Biochemist: This site mixes arginines and acidic residues with exposed greasy side chains, so a binder has to cover hydrocarbon while accommodating charges of both signs. The target is a winged helix-turn-helix transcriptional regulator from Phreatobacter aquaticus.

Target sequence: MIMVTPSRKPRVAADAKDGAETLDFGMLPGLVGYVLRRAQLRVFEDFIRSFEPLALRPAQFSALLLIEANPGRSQREIAAGLGIQRPNFVAMMDEFEARGLARRTRSEVDRRSHALMLTPAGTDLLVRAKAVVAEHEARATAGLSEPDRLRLLALLKAM

Starting 90-residue minibinder: MKKEEFIEELKEYLGERYAEDNEEFRIFMYLAKFFVPNVKYVKNEEQMRRYVNEAIEELMKYAPGIELTDEDIEFIKERLEKVIEEEMKQ

Predicted starting complex, target first:
Amino acid sequence: MIMVTPSRKPRVAADAKDGAETLDFGMLPGLVGYVLRRAQLRVFEDFIRSFEPLALRPAQFSALLLIEANPGRSQREIAAGLGIQRPNFVAMMDEFEARGLARRTRSEVDRRSHALMLTPAGTDLLVRAKAVVAEHEARATAGLSEPDRLRLLALLKAM
Amino acid sequence: MKKEEFIEELKEYLGERYAEDNEEFRIFMYLAKFFVPNVKYVKNEEQMRRYVNEAIEELMKYAPGIELTDEDIEFIKERLEKVIEEEMKQ
Repeated sequence: MIMVTPSRKPRVAADAKDGAETLDFGMLPGLVGYVLRRAQLRVFEDFIRSFEPLALRPAQFSALLLIEANPGRSQREIAAGLGIQRPNFVAMMDEFEARGLARRTRSEVDRRSHALMLTPAGTDLLVRAKAVVAEHEARATAGLSEPDRLRLLALLKAM
Repeated sequence: MKKEEFIEELKEYLGERYAEDNEEFRIFMYLAKFFVPNVKYVKNEEQMRRYVNEAIEELMKYAPGIELTDEDIEFIKERLEKVIEEEMKQ
């Protein structure tokens, strides 16, 4: 993967900082938002790649988690909780059903809606996905002691 | 169009604007790759429209630094639809 970055610092050698690219970045590297975005990109890239063996995207993992925790809820409710448009969540459910991971059954309370549940295969896949997340979290914070990791979480939540 | 051609065309198309070592562009391309194998689960036009719209929404949500114009969105939709249509001929 990726390693190449501007990386070593090829500054001038690579794509030189010709005029516009030799900018002094000033206060940006001292801003929490700037540093946080860079860290988020590194962490998220590893997260996405970690799921490749399971053929899951992060949005799908989140959806399966919410279905597992809220059995019987409608597509509208779960889509709202994920912050995605309902038709696009319906597309995600089409895939889950085709893969045998979740099912939609007609709701007894509102016959126009469907109650969502994981299948046993979906539950099993999610067990494996949670293990992948645990490994990813360990890699992402490998440079931090456990007290520092807990401190980081507390600081991020306070923001 | 073939699945590999979609990814290659998308990479070339956006590669005029984003370097391959741009971290967010790599995330964008990894996400796009995930949508290609699963086209086999799309069975009709209604599912195809939803699938393509889901892909655009997810790409924009998780790689927002790759700014897609309306023309870019149409480029991606048209090519992904062609991949799906080819798969549906099976």

Structural biologist: The binder meets this mostly helical surface with its second and third helices. Every structure here is computed, as is every verdict on whether binding rises, falls or holds; nothing is measured. Each round makes swaps in the incumbent, the best binder so far.

Biochemist: Start with R26Y/Y30R, in helix 2. R26 forms a salt bridge with target E45, and Y30 lies against target E45 and R49. Does that hurt or help?

Structural biologist: It is predicted to hurt badly, and no reliable complex emerges. Removing the partner of target E45 and putting a positive charge near target R49 could each be costly.

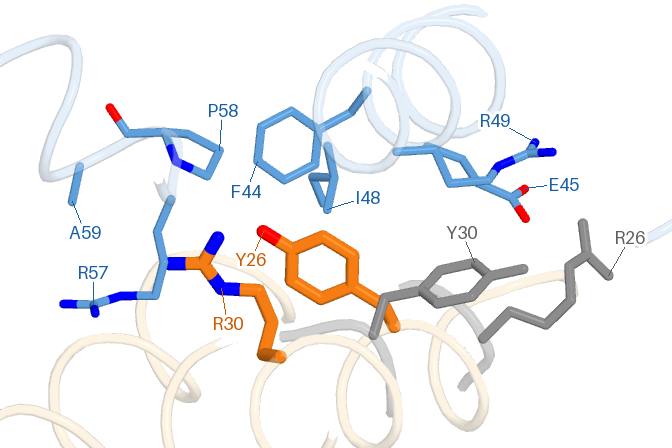
R26Y/Y30R laid onto the earlier pose near target E45, I48 and R49, with old side chains gray, new ones orange and target residues blue. The close-ups each come from a single predicted structure, whose polar contacts are dashed; some don't hold up in repeat predictions, and the text doesn't count them.

Biochemist: Q47, in helix 3, rests against target D94. Would binding be better or worse after Q47N?

Structural biologist: Much worse, the prediction says, with no dependable placement. Asparagine is shorter and less suited to helices, though that hardly explains so large a drop.

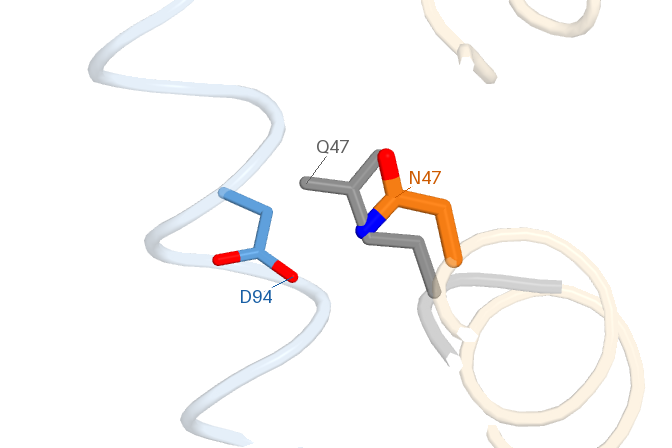
Q47N beside target D94.

Biochemist: E57, in helix 3, touches target I84 and hydrogen-bonds to target N88 and the Q85 backbone. What is expected of E57L?

Structural biologist: Probably diminished binding. The pose is uncertain, but leucine's side chain cannot make those hydrogen bonds, which suggests that this spot favors a polar group.

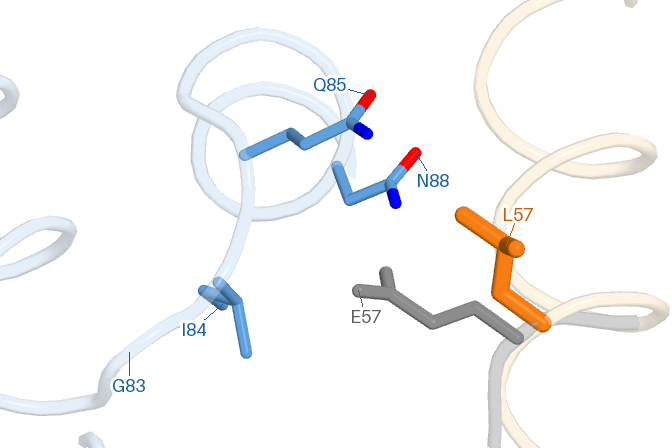
E57L near target I84, Q85 and N88.

Biochemist: R50, also in helix 3, covers target V90 and A91 and pairs with target D94. How does R50K compare with the incumbent?

Structural biologist: Binding is likely impaired. Lysine only grazes target P87, N88, V90 and A91, the salt bridge disappears, and binder Q47 leaves D94 too. Charge alone seems insufficient without arginine's reach and broad guanidinium group.

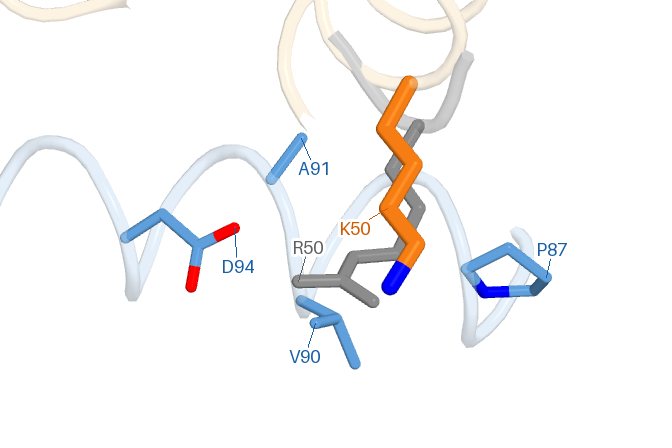
R50K with target P87, V90, A91 and D94.

Biochemist: Loop residue D21 has no lasting target contact, while E23, in helix 2, pairs with target R38. What does D21E/E23M do?

Structural biologist: It severely impairs predicted binding and leaves the docking unresolved. Methionine offers no salt bridge to this charged patch, a possible cause, but neither swap is isolated.

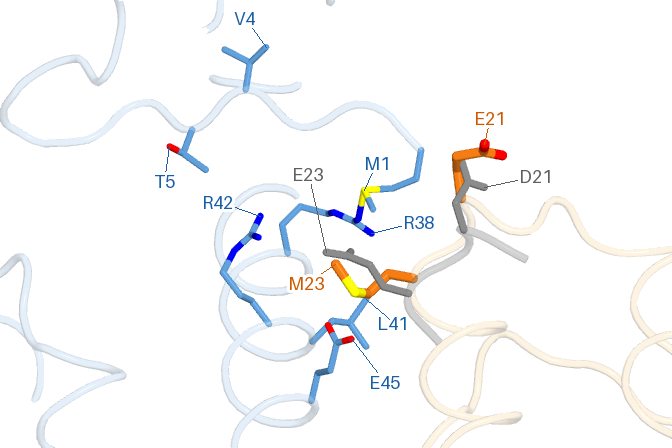
D21E/E23M with target R38, L41, R42 and E45.

Biochemist: F34, in helix 2, touches target I48, E52, A55, L56 and R57. E58, in helix 3, pairs with that arginine. Does F34W/E58Y hurt or help?

Structural biologist: It hurts greatly in the prediction, with no trustworthy pose. Larger rings may crowd target R57, which also loses an acidic partner.

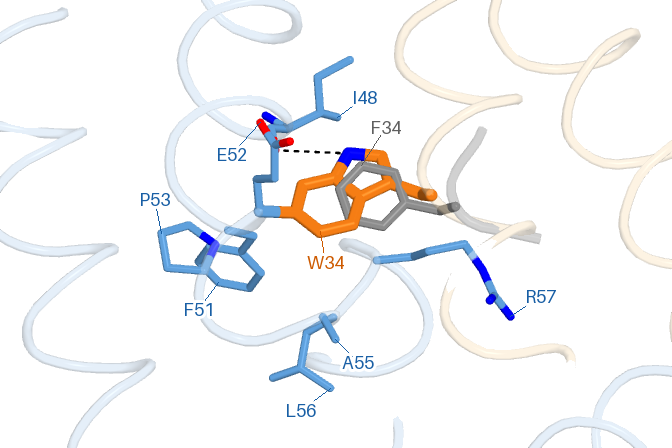
F34W with target I48, E52, A55, L56 and R57.

Biochemist: Y13, in helix 1, makes no steady contact with the target. Better or worse after Y13R?

Structural biologist: Neither, it should be similar. Arginine also stays clear of the target, presumably why it matters so little. The starting design remains the incumbent.

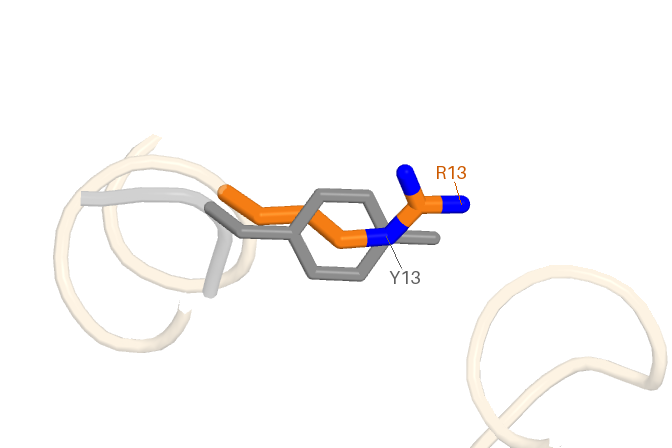
Y13R, with no target residue close enough to be drawn.

Biochemist: What is expected of Y30W/E57K? Binder Y30 lies against target E45 and R49, and binder E57 hydrogen-bonds to target Q85 and N88.

Structural biologist: Probably weaker binding, without a convincing complex. Tryptophan may be too bulky, and lysine cannot accept hydrogen bonds as glutamate does. Either could be responsible.

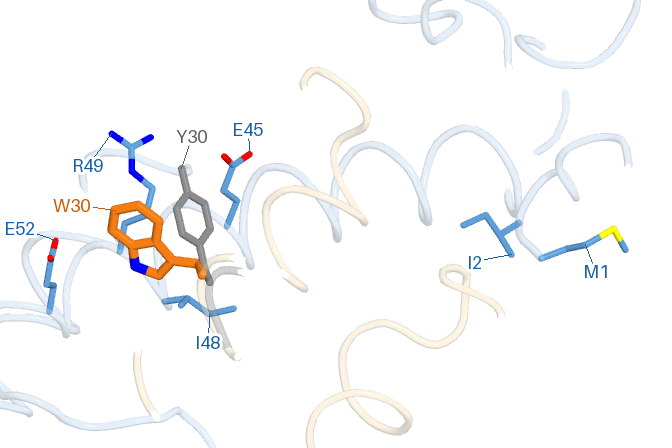
Y30W near target E45, I48, R49 and E52.

Biochemist: In helix 2, E24 pairs with target R37 and touches L41, while Y41 leans on target A98 and R99. How does E24R/Y41H compare?

Structural biologist: Likely far poorer than the incumbent, and the binder cannot be placed with confidence. Arginine facing target R37 would turn attraction into repulsion, and histidine offers less surface than tyrosine.

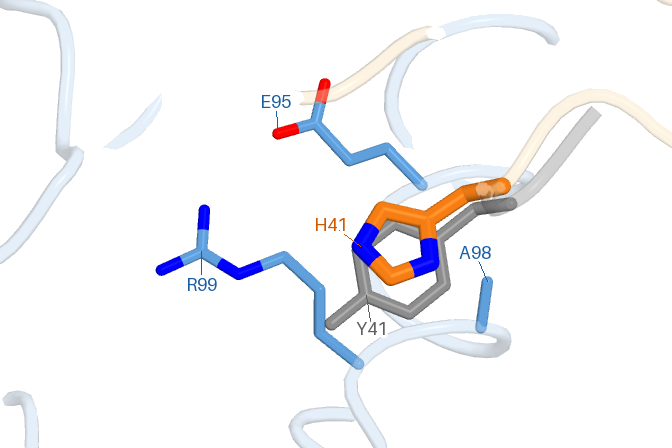
Y41H near target E95, A98 and R99.

Biochemist: In helix 3, N53 brushes target N88, and K61 hydrogen-bonds to the backbone of target L82. What does N53G/K61F do?

Structural biologist: It leaves predicted binding about unchanged, so the incumbent stays. Glycine still brushes N88, while phenylalanine finds no steady partner. Other contacts shuffle, with binder L31 moving from target I48 to R57. The lysine's hydrogen bond looks dispensable.

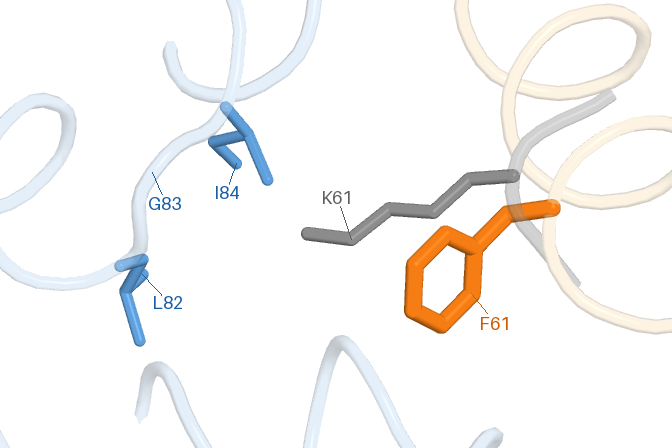
K61F near target L82, G83 and I84.

Biochemist: Back to binder F34, whose ring spans target I48, E52 and A55 through R57. Does F34M hurt or help?

Structural biologist: It is predicted to help greatly, and becomes the incumbent. Methionine keeps only target E52 and R57. Meanwhile binder N38 gains a hydrogen bond to the target A55 backbone, and binder E58 reaches target A59 while keeping its salt bridge. A flexible chain may let its neighbors settle better than a rigid ring does, even though it touches less itself.

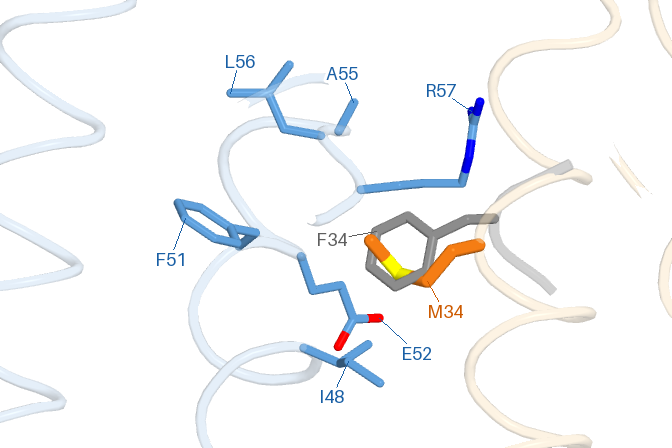
F34M with target I48, E52, A55, L56 and R57.

Biochemist: In helix 3, E54 pairs with target R57, touches N88, A91 and M92, and has a backbone hydrogen bond to N88. Binder Y62 lies on target F44 and A59. Better or worse after E54Q/Y62K?

Structural biologist: Far worse, apparently, in the model. Glutamine reduces the salt bridge to a hydrogen bond and loses target M92; lysine keeps target F44 but loses A59. Putting a charge on that hydrophobic patch is a plausible cost, though the swaps cannot be separated.

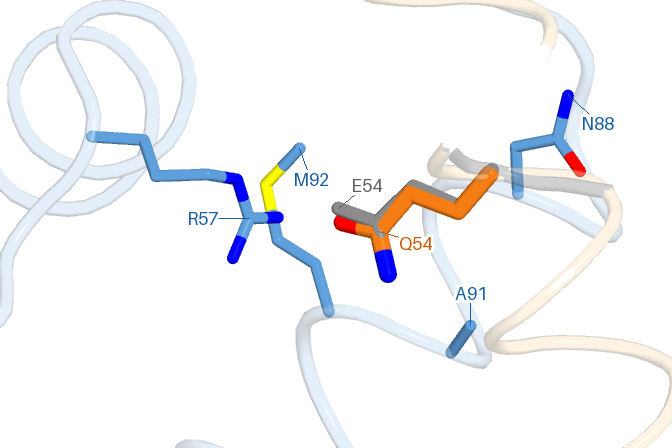
E54Q with target R57, N88, A91 and M92.

Biochemist: I27, in helix 2, nestles against target L41, F44 and E45. Binder E58 pairs with target R57 and touches A59. What is expected of I27L/E58L?

Structural biologist: Probably much diminished binding, with no settled pose. Leucine branches differently from isoleucine and may fit poorly. As with E58Y, target R57 also loses a countercharge, but both E58 swaps come with another change.

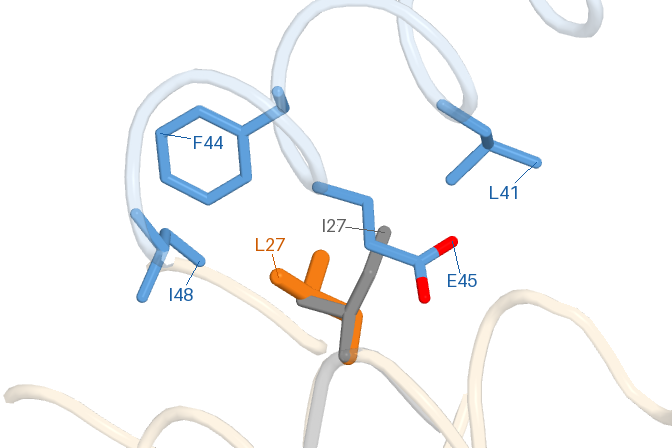
I27L laid onto the earlier pose near target L41, F44, E45 and I48.

Biochemist: How does E54F/E57S compare? Binder E54 bridges to target R57 and covers N88, A91 and M92; binder E57 engages target I84, Q85 and N88.

Structural biologist: Binding is likely impaired relative to the incumbent. Phenylalanine covers target N88, A91 and M92 but gives up the polar bonds, and serine keeps only a hydrogen bond to N88. Hydrophobic cover apparently does not repay the combined losses.

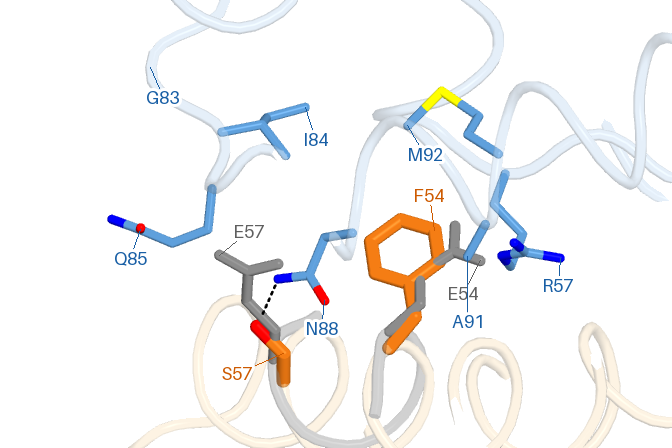
E54F/E57S with target R57, I84, Q85, N88, A91 and M92.

Biochemist: Binder R26 pairs with target E45, and binder Y41 now touches target E95, A98 and R99. What does R26I/Y41I do?

Structural biologist: It sharply impairs predicted binding, and the arrangement is uncertain. Isoleucine supplies neither a charge nor a flat ring. That fits the earlier losses involving these positions, although neither has been changed alone.

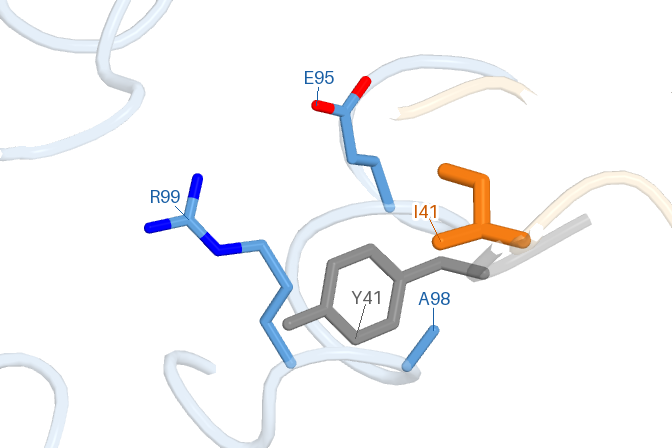
Y41I near target E95, A98 and R99.

Biochemist: Binder E23 pairs with target R38 and now touches L41. Binder E54 has its salt bridge to target R57 and its contacts with N88, A91 and M92. Does E23R/E54N hurt or help?

Structural biologist: It is predicted to help, and this becomes the incumbent. Arginine lies along target L41 and R42 and pairs with E45 instead, something the earlier methionine could not do. Asparagine keeps only target N88 and A91. The new salt bridge may drive the gain, but that is not isolated. The lost one to R57 is evidently expendable here, so it may not explain the earlier setbacks at binder position 54.

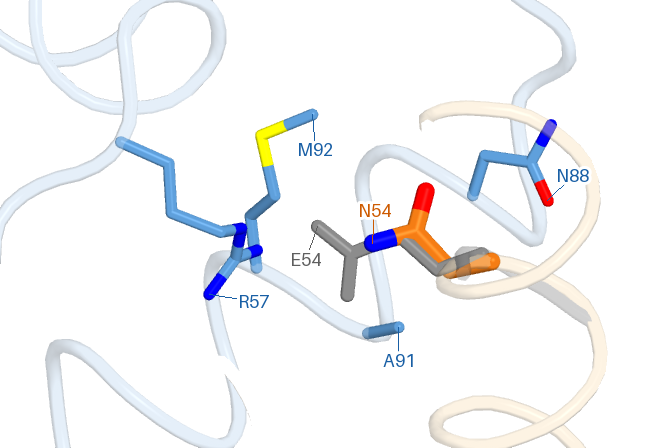
E54N with target R57, N88, A91 and M92.

Biochemist: Binder D21 still has no stable target contact, and N38, in helix 2, touches and hydrogen-bonds to target E95. Better or worse after D21E/N38S?

Structural biologist: Better, by prediction, so both swaps join the incumbent. E21 stays unengaged, serine keeps the hydrogen bond, and binder Y41 regains a contact with target E95 lost in the previous round. The smaller serine may leave it room, though the credit cannot be divided. D21E thus appears in both a loss and a gain, which casts more suspicion on E23M.

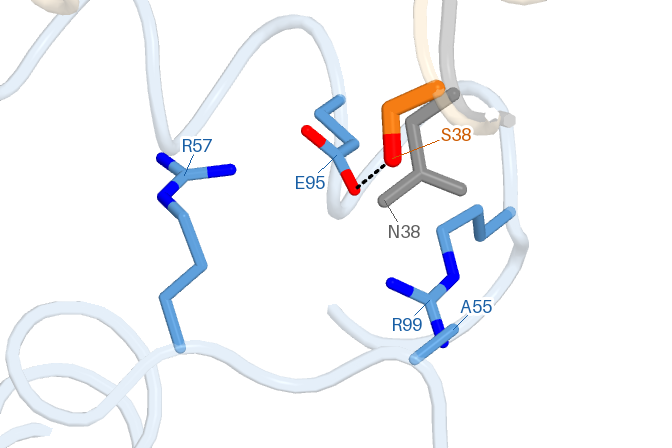
N38S with target A55, R57, E95 and R99.

Biochemist: Binder E24 pairs with target R37 and touches L41, while loop residue K43 has no persistent target contact. What is expected of E24N/K43T?

Structural biologist: Probably greatly diminished binding. Asparagine still touches target L41 but offers R37 only a hydrogen bond, and binder R23 fits less closely against target E45. Threonine stays off the target. Together with E24R, this suggests that the negative charge matters, though an indirect effect of K43T remains possible.

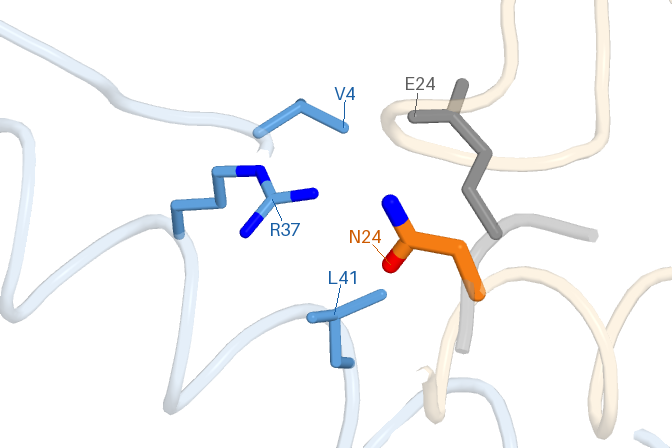
E24N with target V4, R37 and L41.

Biochemist: Which design comes out best overall?

Structural biologist: The one carrying D21E/E23R/F34M/N38S/E54N. It is predicted to bind far better than the start, with a confidently modelled interface.

Final sequence: MKKEEFIEELKEYLGERYAEENREFRIFMYLAKMFVPSVKYVKNEEQMRRYVNNAIEELMKYAPGIELTDEDIEFIKERLEKVIEEEMKQ

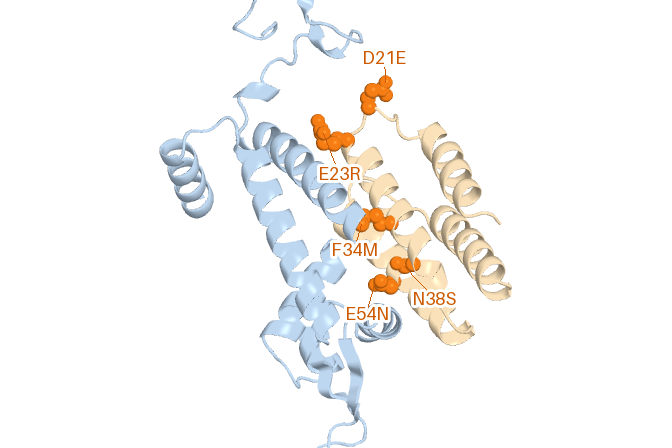
The whole final complex, with the target pale blue, the binder pale orange and side chains that differ from the start as orange spheres.

Biochemist: So what does this target want from a binder?

Structural biologist: The predictions favor charges matched locally: binder E24 for target R37, binder R23 and R26 for target E45, binder R50 for target D94, and binder E58 for target R57. Between them, binder I27, L31 and Y62 cover the greasy stretch of target L41, F44, I48 and A59, while binder Y30 and Y41 lie against target R49 and R99.

The clearest single gain is flexible methionine at binder position 34, beside target L56 and R57. Single swaps also favor arginine over lysine at 50, glutamine over asparagine at 47, and glutamate over leucine at 57. Small polar side chains suit binder positions 38 and 54, although that evidence, like much of the rest, comes from paired swaps. Binder positions 13, 53 and 61 look tolerant.

The predictions argue against neutralizing or reversing the matched charges, replacing the interface tyrosines, or adding bulky rings around target R57.